# Side-chain changes in a minibinder against ThiS

The target is the thiamine biosynthesis protein ThiS from Bacillota, a small sulfur carrier. The site spans an exposed patch of its sheet, a neighboring loop and helix, and its glycine-rich C-terminal tail.

Target sequence: MVTINGEQMDNVAGVTVLSLLEEQNSHHENVVVELNGQILSKAVLAETVLVENDKVEIIAFVGGG

Starting minibinder, 92 residues: MSVPDLTIKYFRQIAAENGFEVDRVRYNEADGFLLFRFRFDAPKGPMHVYYAFPLSKIDPNSPEIDADIKAEIRRAIEEVKAEAARQVAAAQ

A model of the two together, with the target as the first chain:
Amino acid sequence: MVTINGEQMDNVAGVTVLSLLEEQNSHHENVVVELNGQILSKAVLAETVLVENDKVEIIAFVGGG
Amino acid sequence: MSVPDLTIKYFRQIAAENGFEVDRVRYNEADGFLLFRFRFDAPKGPMHVYYAFPLSKIDPNSPEIDADIKAEIRRAIEEVKAEAARQVAAAQ
């Protein structure tokens, strides 16, 4: 089980963070991912693979420019 | 205090004038921004807006924040206000 924004989801272990964002329709440039309390850079999203008991926060933000 | 601290302090000042508390600031050096979390009181309880401010606009060697950057911070808080209003509307 992986926790995403406080909700437990099955069948998420083994998926990359980038694929997760695409499934959640959160692929706008204005999101930040925290994985287990760590902010992930955009460069590592495609190579970061989720495992059992991971806690993911998908954070929408404004600004950036 | 350091220039990043001055920038954060000015953000806190302007946010407070507009009903927001900065309750979290995180450096995202890899992606080049400060990530602010602004808390505000809403009908269903406290809510948050996240805002990213580019690190490229923070001059670590300057003793003060440039007037143009102060204006950008004020614009940032207006964006935060607009997003807060959208979130409140969506929660109803």
């Amino acid at each position: 089980m992986v926790t995403i924004n406080g909700e437990q989801m099955d069948n998420v272990a083994g998926v990359t963070v980038l694929s997760l964002l695409e499934e959640q329709n959160s692929h706008h440039e204005n999101v930040v991912v925290e994985l287990n309390g760590q902010i992930l850079s955009k460069a590592v999203l495609a190579e970061t693979v989720l495992v059992e008991n991971d806690k993911v926060e998908i954070i929408a933000f404004v600004g950036g420019g | 205090m350091s220039v990043p601290d001055l920038t954060i302090k000015y953000f806190r000042q302007i946010a407070a004038e507009n009903g927001f508390e900065v309750d979290r600031v995180r450096y995202n050096e890899a992606d080049g921004f400060l990530l602010f979390r602004f808390r505000f009181d809403a009908p269903k309880g406290p809510m948050h807006v996240y805002y990213a401010f580019p690190l490229s606009k923070i001059d670590p060697n300057s003793p003060e924040i440039d007037a143009d950057i102060k204006a950008e911070i004020r614009r940032a808080i207006e964006e935060v206000k607009a997003e807060a209003a959208r979130q409140v509307a969506a929660a109803q």

All complexes described here are computed models, and the binding outcomes are predictions drawn from them, not measurements.

In the starting design, binder strand 3 pairs with the tail through backbone hydrogen bonds to target Val62 and Gly64. Binder strands 1 and 2 meet target Val32, Glu34, Ile39 and Phe61, the loop between them reaches target Ser41 and Lys42, and binder helix 2 touches the tail. Each trial alters the best design so far, called the template, and is judged against it.

## Strand 3 and helix 2 along the target's tail

In trial 1, the Y51H/E83R change seems to hurt predicted binding. In the template, binder Tyr51 on strand 3 lies against target Val62 and Gly63, and binder Glu83 on helix 2 also touches Val62. The variant cannot be placed on the target with confidence, so its contacts are unknown. The smaller ring, the reversed charge or both could be responsible.

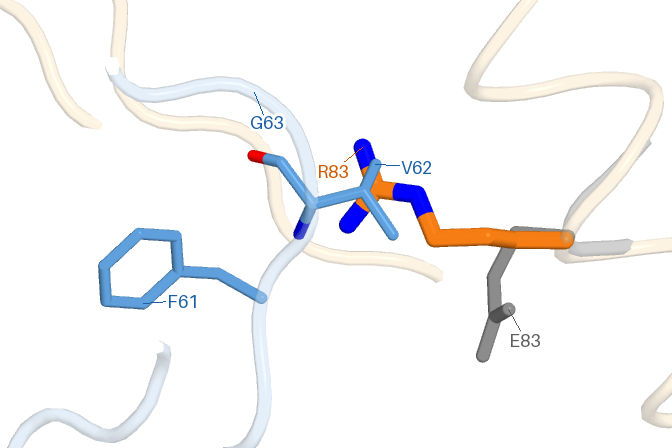
E83R near target Phe61, Val62 and Gly63, with the variant overlaid on the template's pose; the old side chain is gray, the new one orange and the target residues blue. Dashes in these pictures mark polar contacts in a single prediction; the text follows the consensus of the predictions, so the two can differ.

Trial 2 tests Y51V, and in terms of predicted binding this variant is impaired. Again the model finds no reliable arrangement of the two proteins. Valine is short and branched, and probably cannot cover target Val62 and Gly63 as the broad tyrosine ring does.

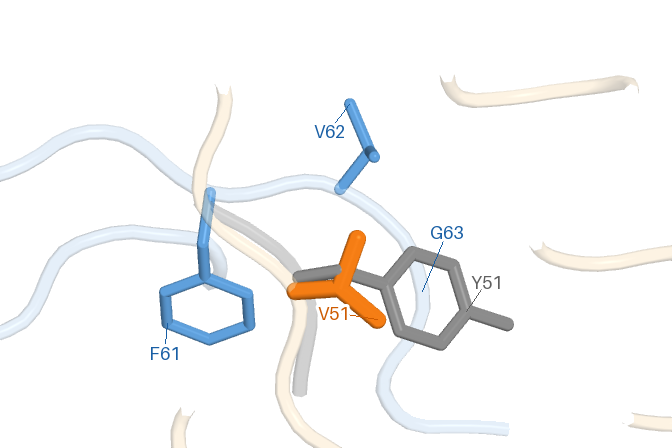
Y51V, overlaid on the template's pose, near target Phe61, Val62 and Gly63.

With P54T, in trial 3, the binder is expected to hold the target about as tightly as before. Binder Pro54, further along strand 3, only grazes target Gly64 and Gly65, whereas threonine forms a hydrogen bond to the Gly64 backbone. Binder Asn28 and Lys57 also gain contact with target Ile39 and Gly65, respectively. The new bond may merely replace one to water, and the change is not kept.

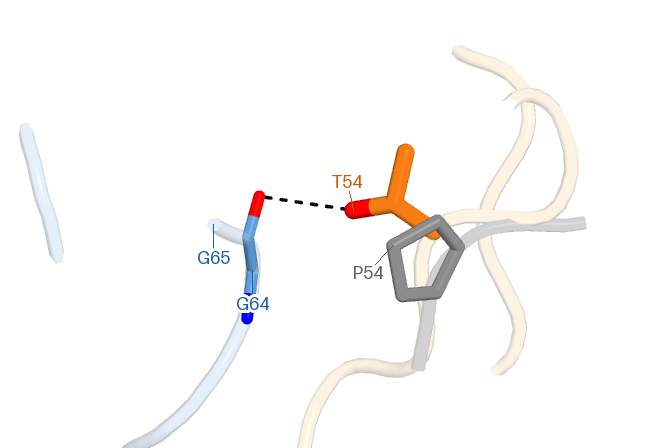
P54T beside target Gly64 and Gly65.

Trial 4 tries A52L, and binding rises sharply, per the model. Binder Ala52 on strand 3 touches target Phe61 and makes backbone hydrogen bonds with Val62 and Gly64. Leucine preserves these and also rests against Gly64. Elsewhere, binder Asn28 and Phe33 meet target Ile39, the former with a hydrogen bond to its backbone, while binder Leu35 leaves target Val32. The larger aliphatic side chain probably fills space that alanine leaves open, without disturbing the strand pairing. This variant becomes the template.

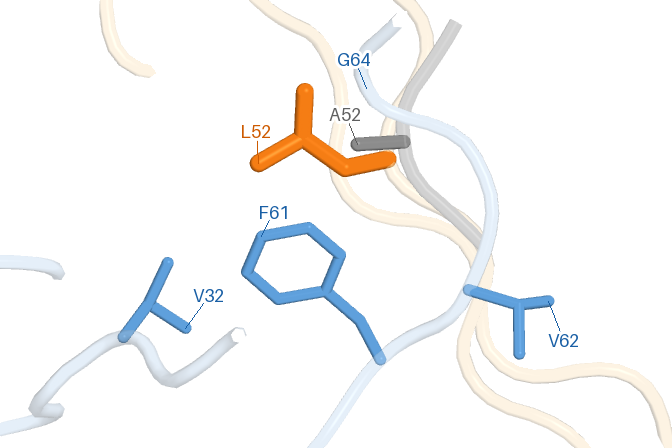
A52L among target Val32, Phe61, Val62 and Gly64.

The E83K change of trial 5 appears to hurt modeled binding. Glutamate and lysine both contact target Val62 from helix 2, so the contacts do not explain the loss. Both variants with a positive residue here fare worse, which suggests an electrostatic cost, perhaps within the binder itself.

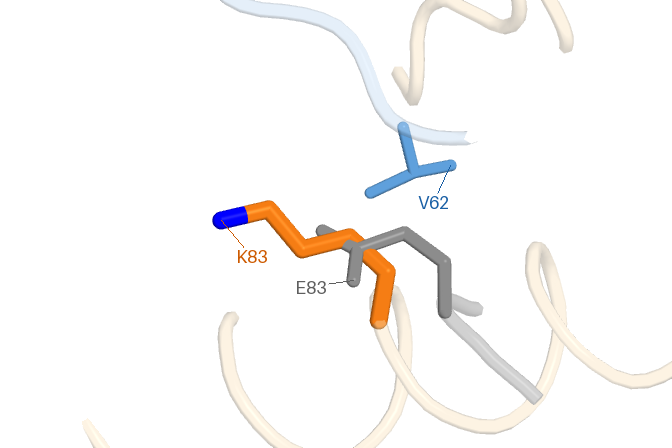
E83K next to target Val62.

## The surface around target Ile39 and Ser41, and the binder's helices

For binding, the A30P variant of trial 6 is predicted to be essentially unchanged. Binder position 30 lies in the loop after strand 1, where alanine and proline alike make only glancing contact with target Ser41. The loop apparently tolerates a more constrained backbone without profiting from it, and the template stands.

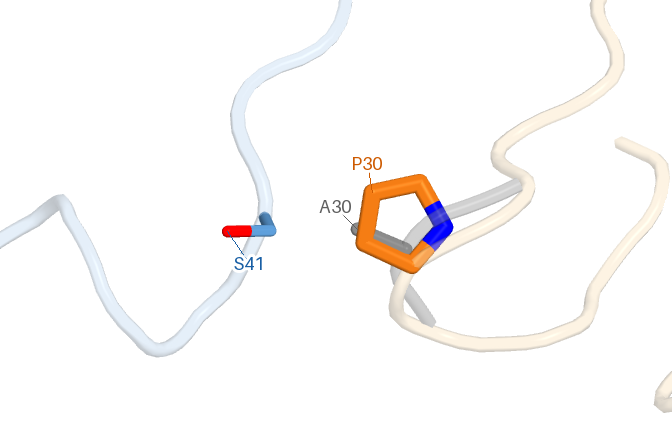
A30P next to target Ser41.

In trial 7, N28D/E79Q is predicted to make the binder hold the target far less tightly. Binder Asn28 on strand 1 lies against target Ile39 and hydrogen-bonds to its backbone; aspartate loses the bond and most of the contact. Binder position 79, on helix 2, only skims target Gly63 with either residue. Binder Arg26 gains a bond to the backbone of target Gly37, and binder Leu35 replaces Phe33 against target Val32. A charge beside the nonpolar Ile39 is a plausible cause, although the two changes are not separated.

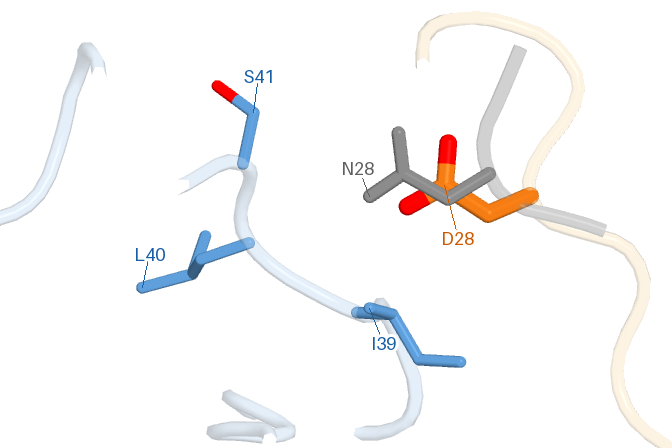
N28D near target Ile39, Leu40 and Ser41.

Trial 8 tries Y10F, and computed binding drops. Binder position 10, on helix 1, has no stable contact with the target before or after. Binder Arg26 gains a bond to the backbone of target Gly37 and binder Leu35 touches target Val32, but neither accounts for a loss. The tyrosine hydroxyl may help support the binder's own fold.

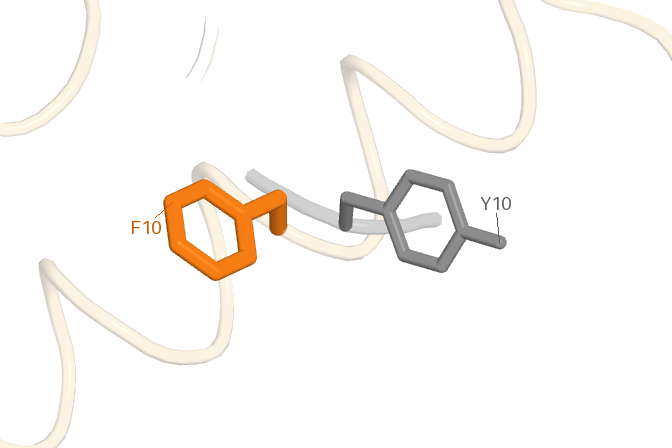
Y10F, with no target residue near enough to be drawn.

In trial 9, the N28V/A30R change seems to help predicted binding. Binder Val28 gives up the hydrogen bond of asparagine but stays against target Ile39, a good match for its nonpolar side chain. Binder Arg30 makes fuller contact with target Ser41 than alanine does, and binder Leu35 shifts from target Ile59 to Ile39. Hydrophobic cover of Ile39 may be worth more than the lost bond, though this trial alone cannot divide the credit. Both changes enter the template.

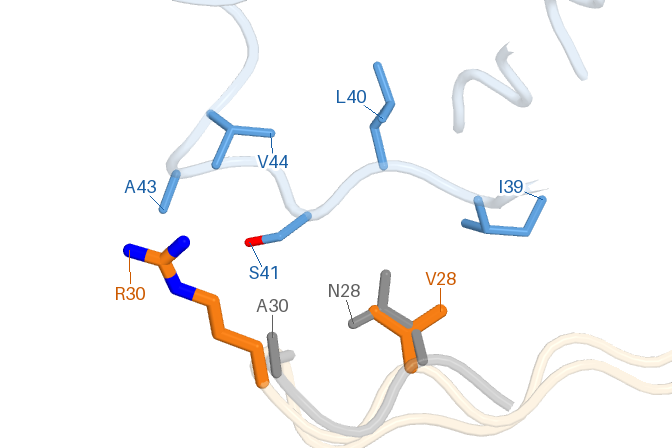
N28V/A30R near target Ile39, Leu40, Ser41, Ala43 and Val44.

## The binder's sheet and its adjoining loop

Trial 10 tests D31Q/L52Y, a variant whose modeled binding is severely impaired. Binder Asp31, in the loop, hydrogen-bonds to target Ser41 and the backbone of Lys42. Glutamine still touches Ser41 but trades those bonds for one to the backbone of target Ile39. Binder Tyr52 retains the contacts of leucine and also reaches target Val32.

Meanwhile, binder Arg24 loses its salt bridge with target Glu34, binder Arg30 leaves Ser41, and binder Leu35 returns from Ile39 to target Ile59. The loop may have lost its anchor, or the bulky ring may push the surfaces out of alignment. Neither change is kept.

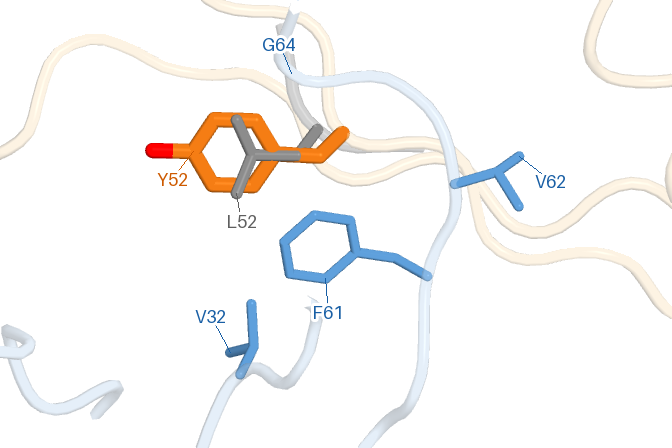
L52Y among target Val32, Phe61, Val62 and Gly64.

R30A, in trial 11, leaves the binder's predicted grip much as it was. Restoring alanine reduces the contact with target Ser41 to a light touch, at no evident cost. Because binder Val28 remains, the result points to N28V as the main source of the gain in trial 9. The template retains Arg30.

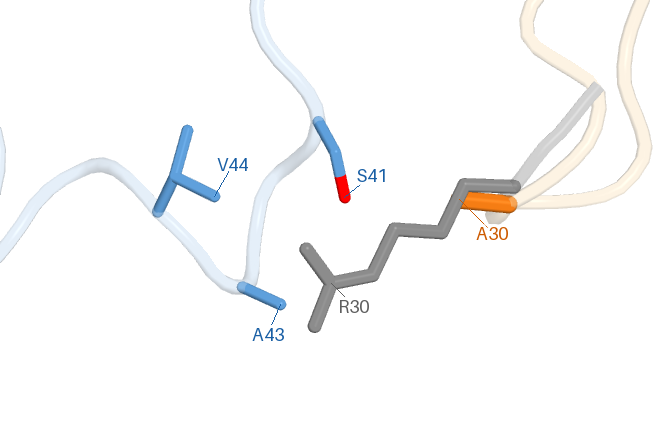
R30A near target Ser41, Ala43 and Val44.

Trial 12 tries Y51Q, and binding falls steeply, according to the model. Glutamine on strand 3 still touches target Val62 but loses the contact that tyrosine makes with Gly63. Glycine leaves its backbone exposed, offering a surface on which a flat ring can lie. Together with trial 2, this suggests that binder position 51 needs a large aromatic side chain.

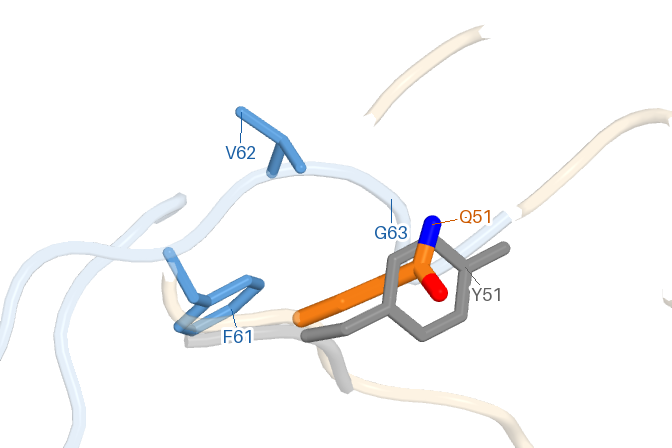
Y51Q beside target Phe61, Val62 and Gly63.

The V49L change of trial 13 seems to do nothing to predicted binding. Binder position 49 on strand 3 is at the margin of target Val62 with either residue. The extra carbon finds no new target surface, and valine stays.

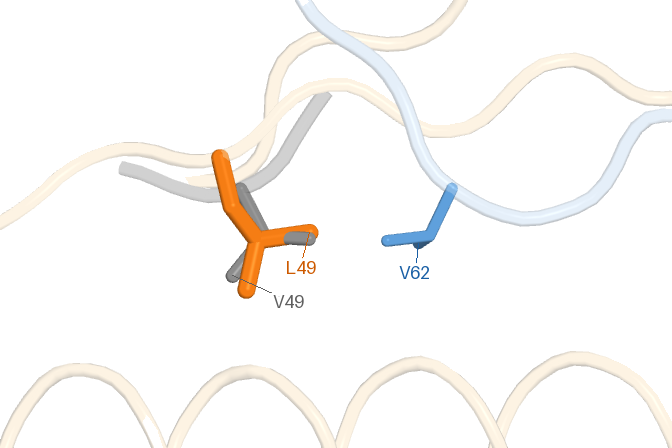
V49L next to target Val62.

In trial 14, the F33R variant is greatly impaired in computed binding. Binder Phe33 on strand 2 sits against target Val32, whereas arginine abandons it and only brushes target Gly64. Binder Arg30 and Asp31 also lose their contacts with target Ser41, including the hydrogen bond from Asp31. A flexible, charged side chain probably suits this nonpolar patch poorly and unsettles the adjacent loop.

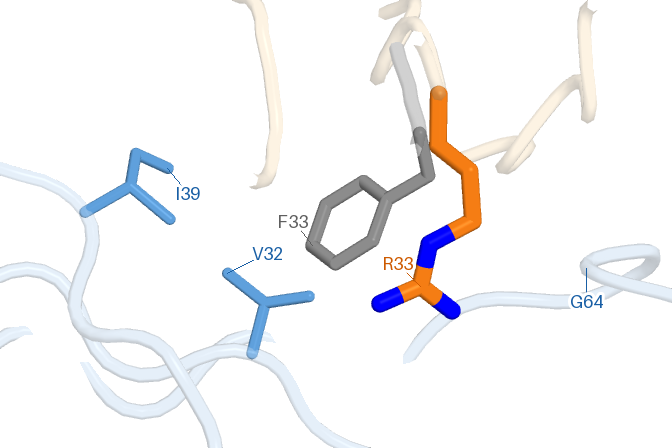
F33R among target Val32, Ile39 and Gly64.

With Y50N/Y51H, in trial 15, the binder is expected to stick less tightly. Like the tyrosine it replaces, binder Asn50 contacts target Ile59 and Phe61 and pairs with the Val62 backbone, and it adds a hydrogen bond to the backbone of target Ala60. Binder His51 still touches target Val62 and Gly63, while binder Leu35 loses target Ile39. The smaller, more polar side chains may bury less surface despite keeping their partners. Either could cause the loss, and both are discarded.

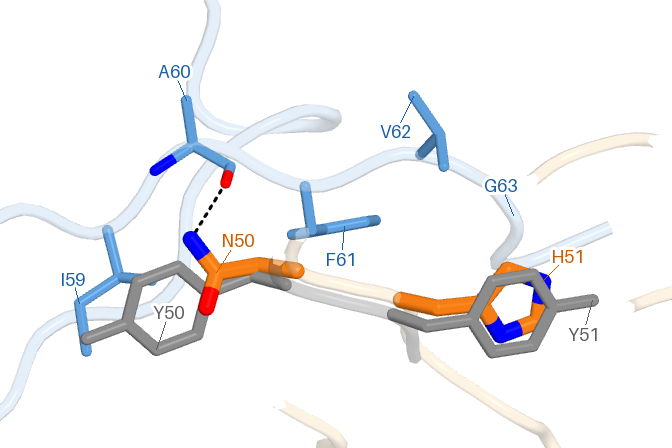
Y50N/Y51H along target Ile59, Ala60, Phe61, Val62 and Gly63.

Trial 16 tries Y50H/P54V, and modeled binding rises. Binder His50 maintains the contacts with target Ile59 and Phe61 and the backbone bond with Val62. Binder Val54 rests on target Gly64, as proline does in the current template. The partners are the same, so they offer no explanation. Valine generally suits a strand better than proline and may steady strand 3, but the contribution of histidine cannot be separated. Both changes are carried forward.

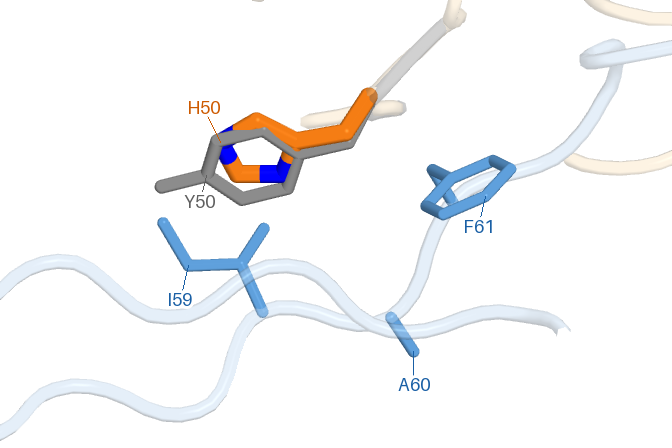
Y50H beside target Ile59, Ala60 and Phe61.

In trial 17, the R30S/D31V change seems to hurt predicted binding badly. In the template, both loop residues touch target Ser41, and binder Asp31 hydrogen-bonds to it and to the backbone of target Lys42. Neither replacement keeps a lasting contact with the target. Since Arg30 is dispensable in trial 11, the likelier cause is the loss of aspartate, whose side-chain bonds valine cannot make, though D31V is not tested alone.

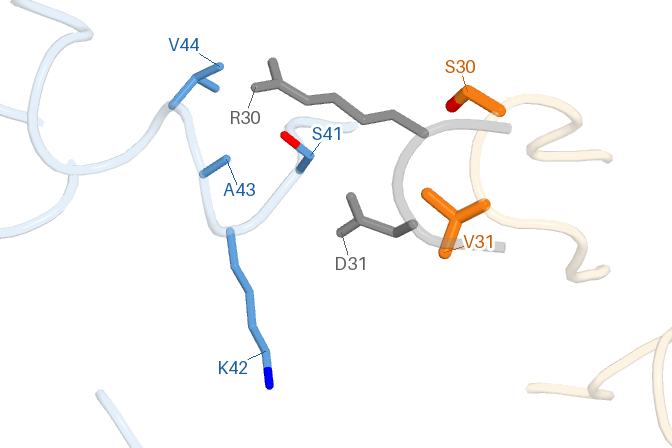
R30S/D31V near target Ser41, Lys42, Ala43 and Val44.

## The interface as a whole

The best design is that of trial 16. It carries N28V/A30R/Y50H/A52L/P54V, has a confidently modeled interface and is predicted to bind far better than the starting design.

Final sequence: MSVPDLTIKYFRQIAAENGFEVDRVRYVERDGFLLFRFRFDAPKGPMHVHYLFVLSKIDPNSPEIDADIKAEIRRAIEEVKAEAARQVAAAQ

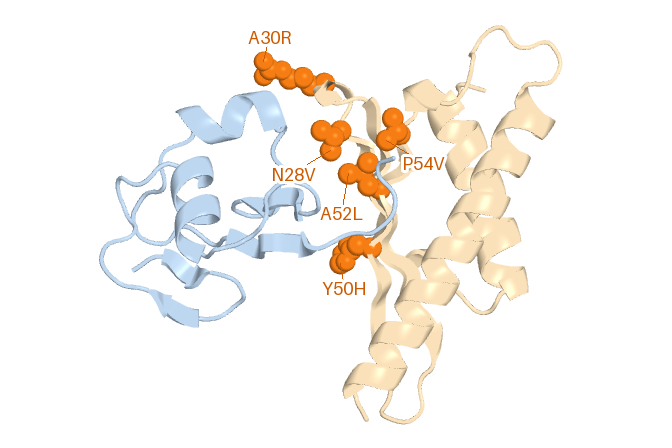
The final complex, with the target in pale blue, the binder in pale orange and the side chains that differ from the start as orange spheres.

The predictions favor a binder strand that pairs with the target's tail at Val62 and Gly64 and covers it with well-fitted side chains. On the binder, this means leucine at position 52, the clearest single gain, and tyrosine at 51, where every variant with a replacement fares worse. Histidine at 50 and valine at 54 are favored as a pair.

Beside the tail, the models prefer nonpolar partners for nonpolar target residues: binder Val28 for target Ile39, and binder Phe33 near target Val32, although that contact is not a steady feature of the final model. Polar contacts border this patch. Binder Asp31 bonds to target Ser41 and Lys42, and binder Arg24 and Arg26, which no trial varies, form salt bridges with target Glu34. Binder positions 30 and 49 tolerate the single changes tried.

The predictions argue against arginine at binder position 33, a positive charge at 83 and removal of the Tyr10 hydroxyl. With less certainty, because the evidence comes from paired changes, they also disfavor aspartate at 28, tyrosine at 52 and replacement of Asp31.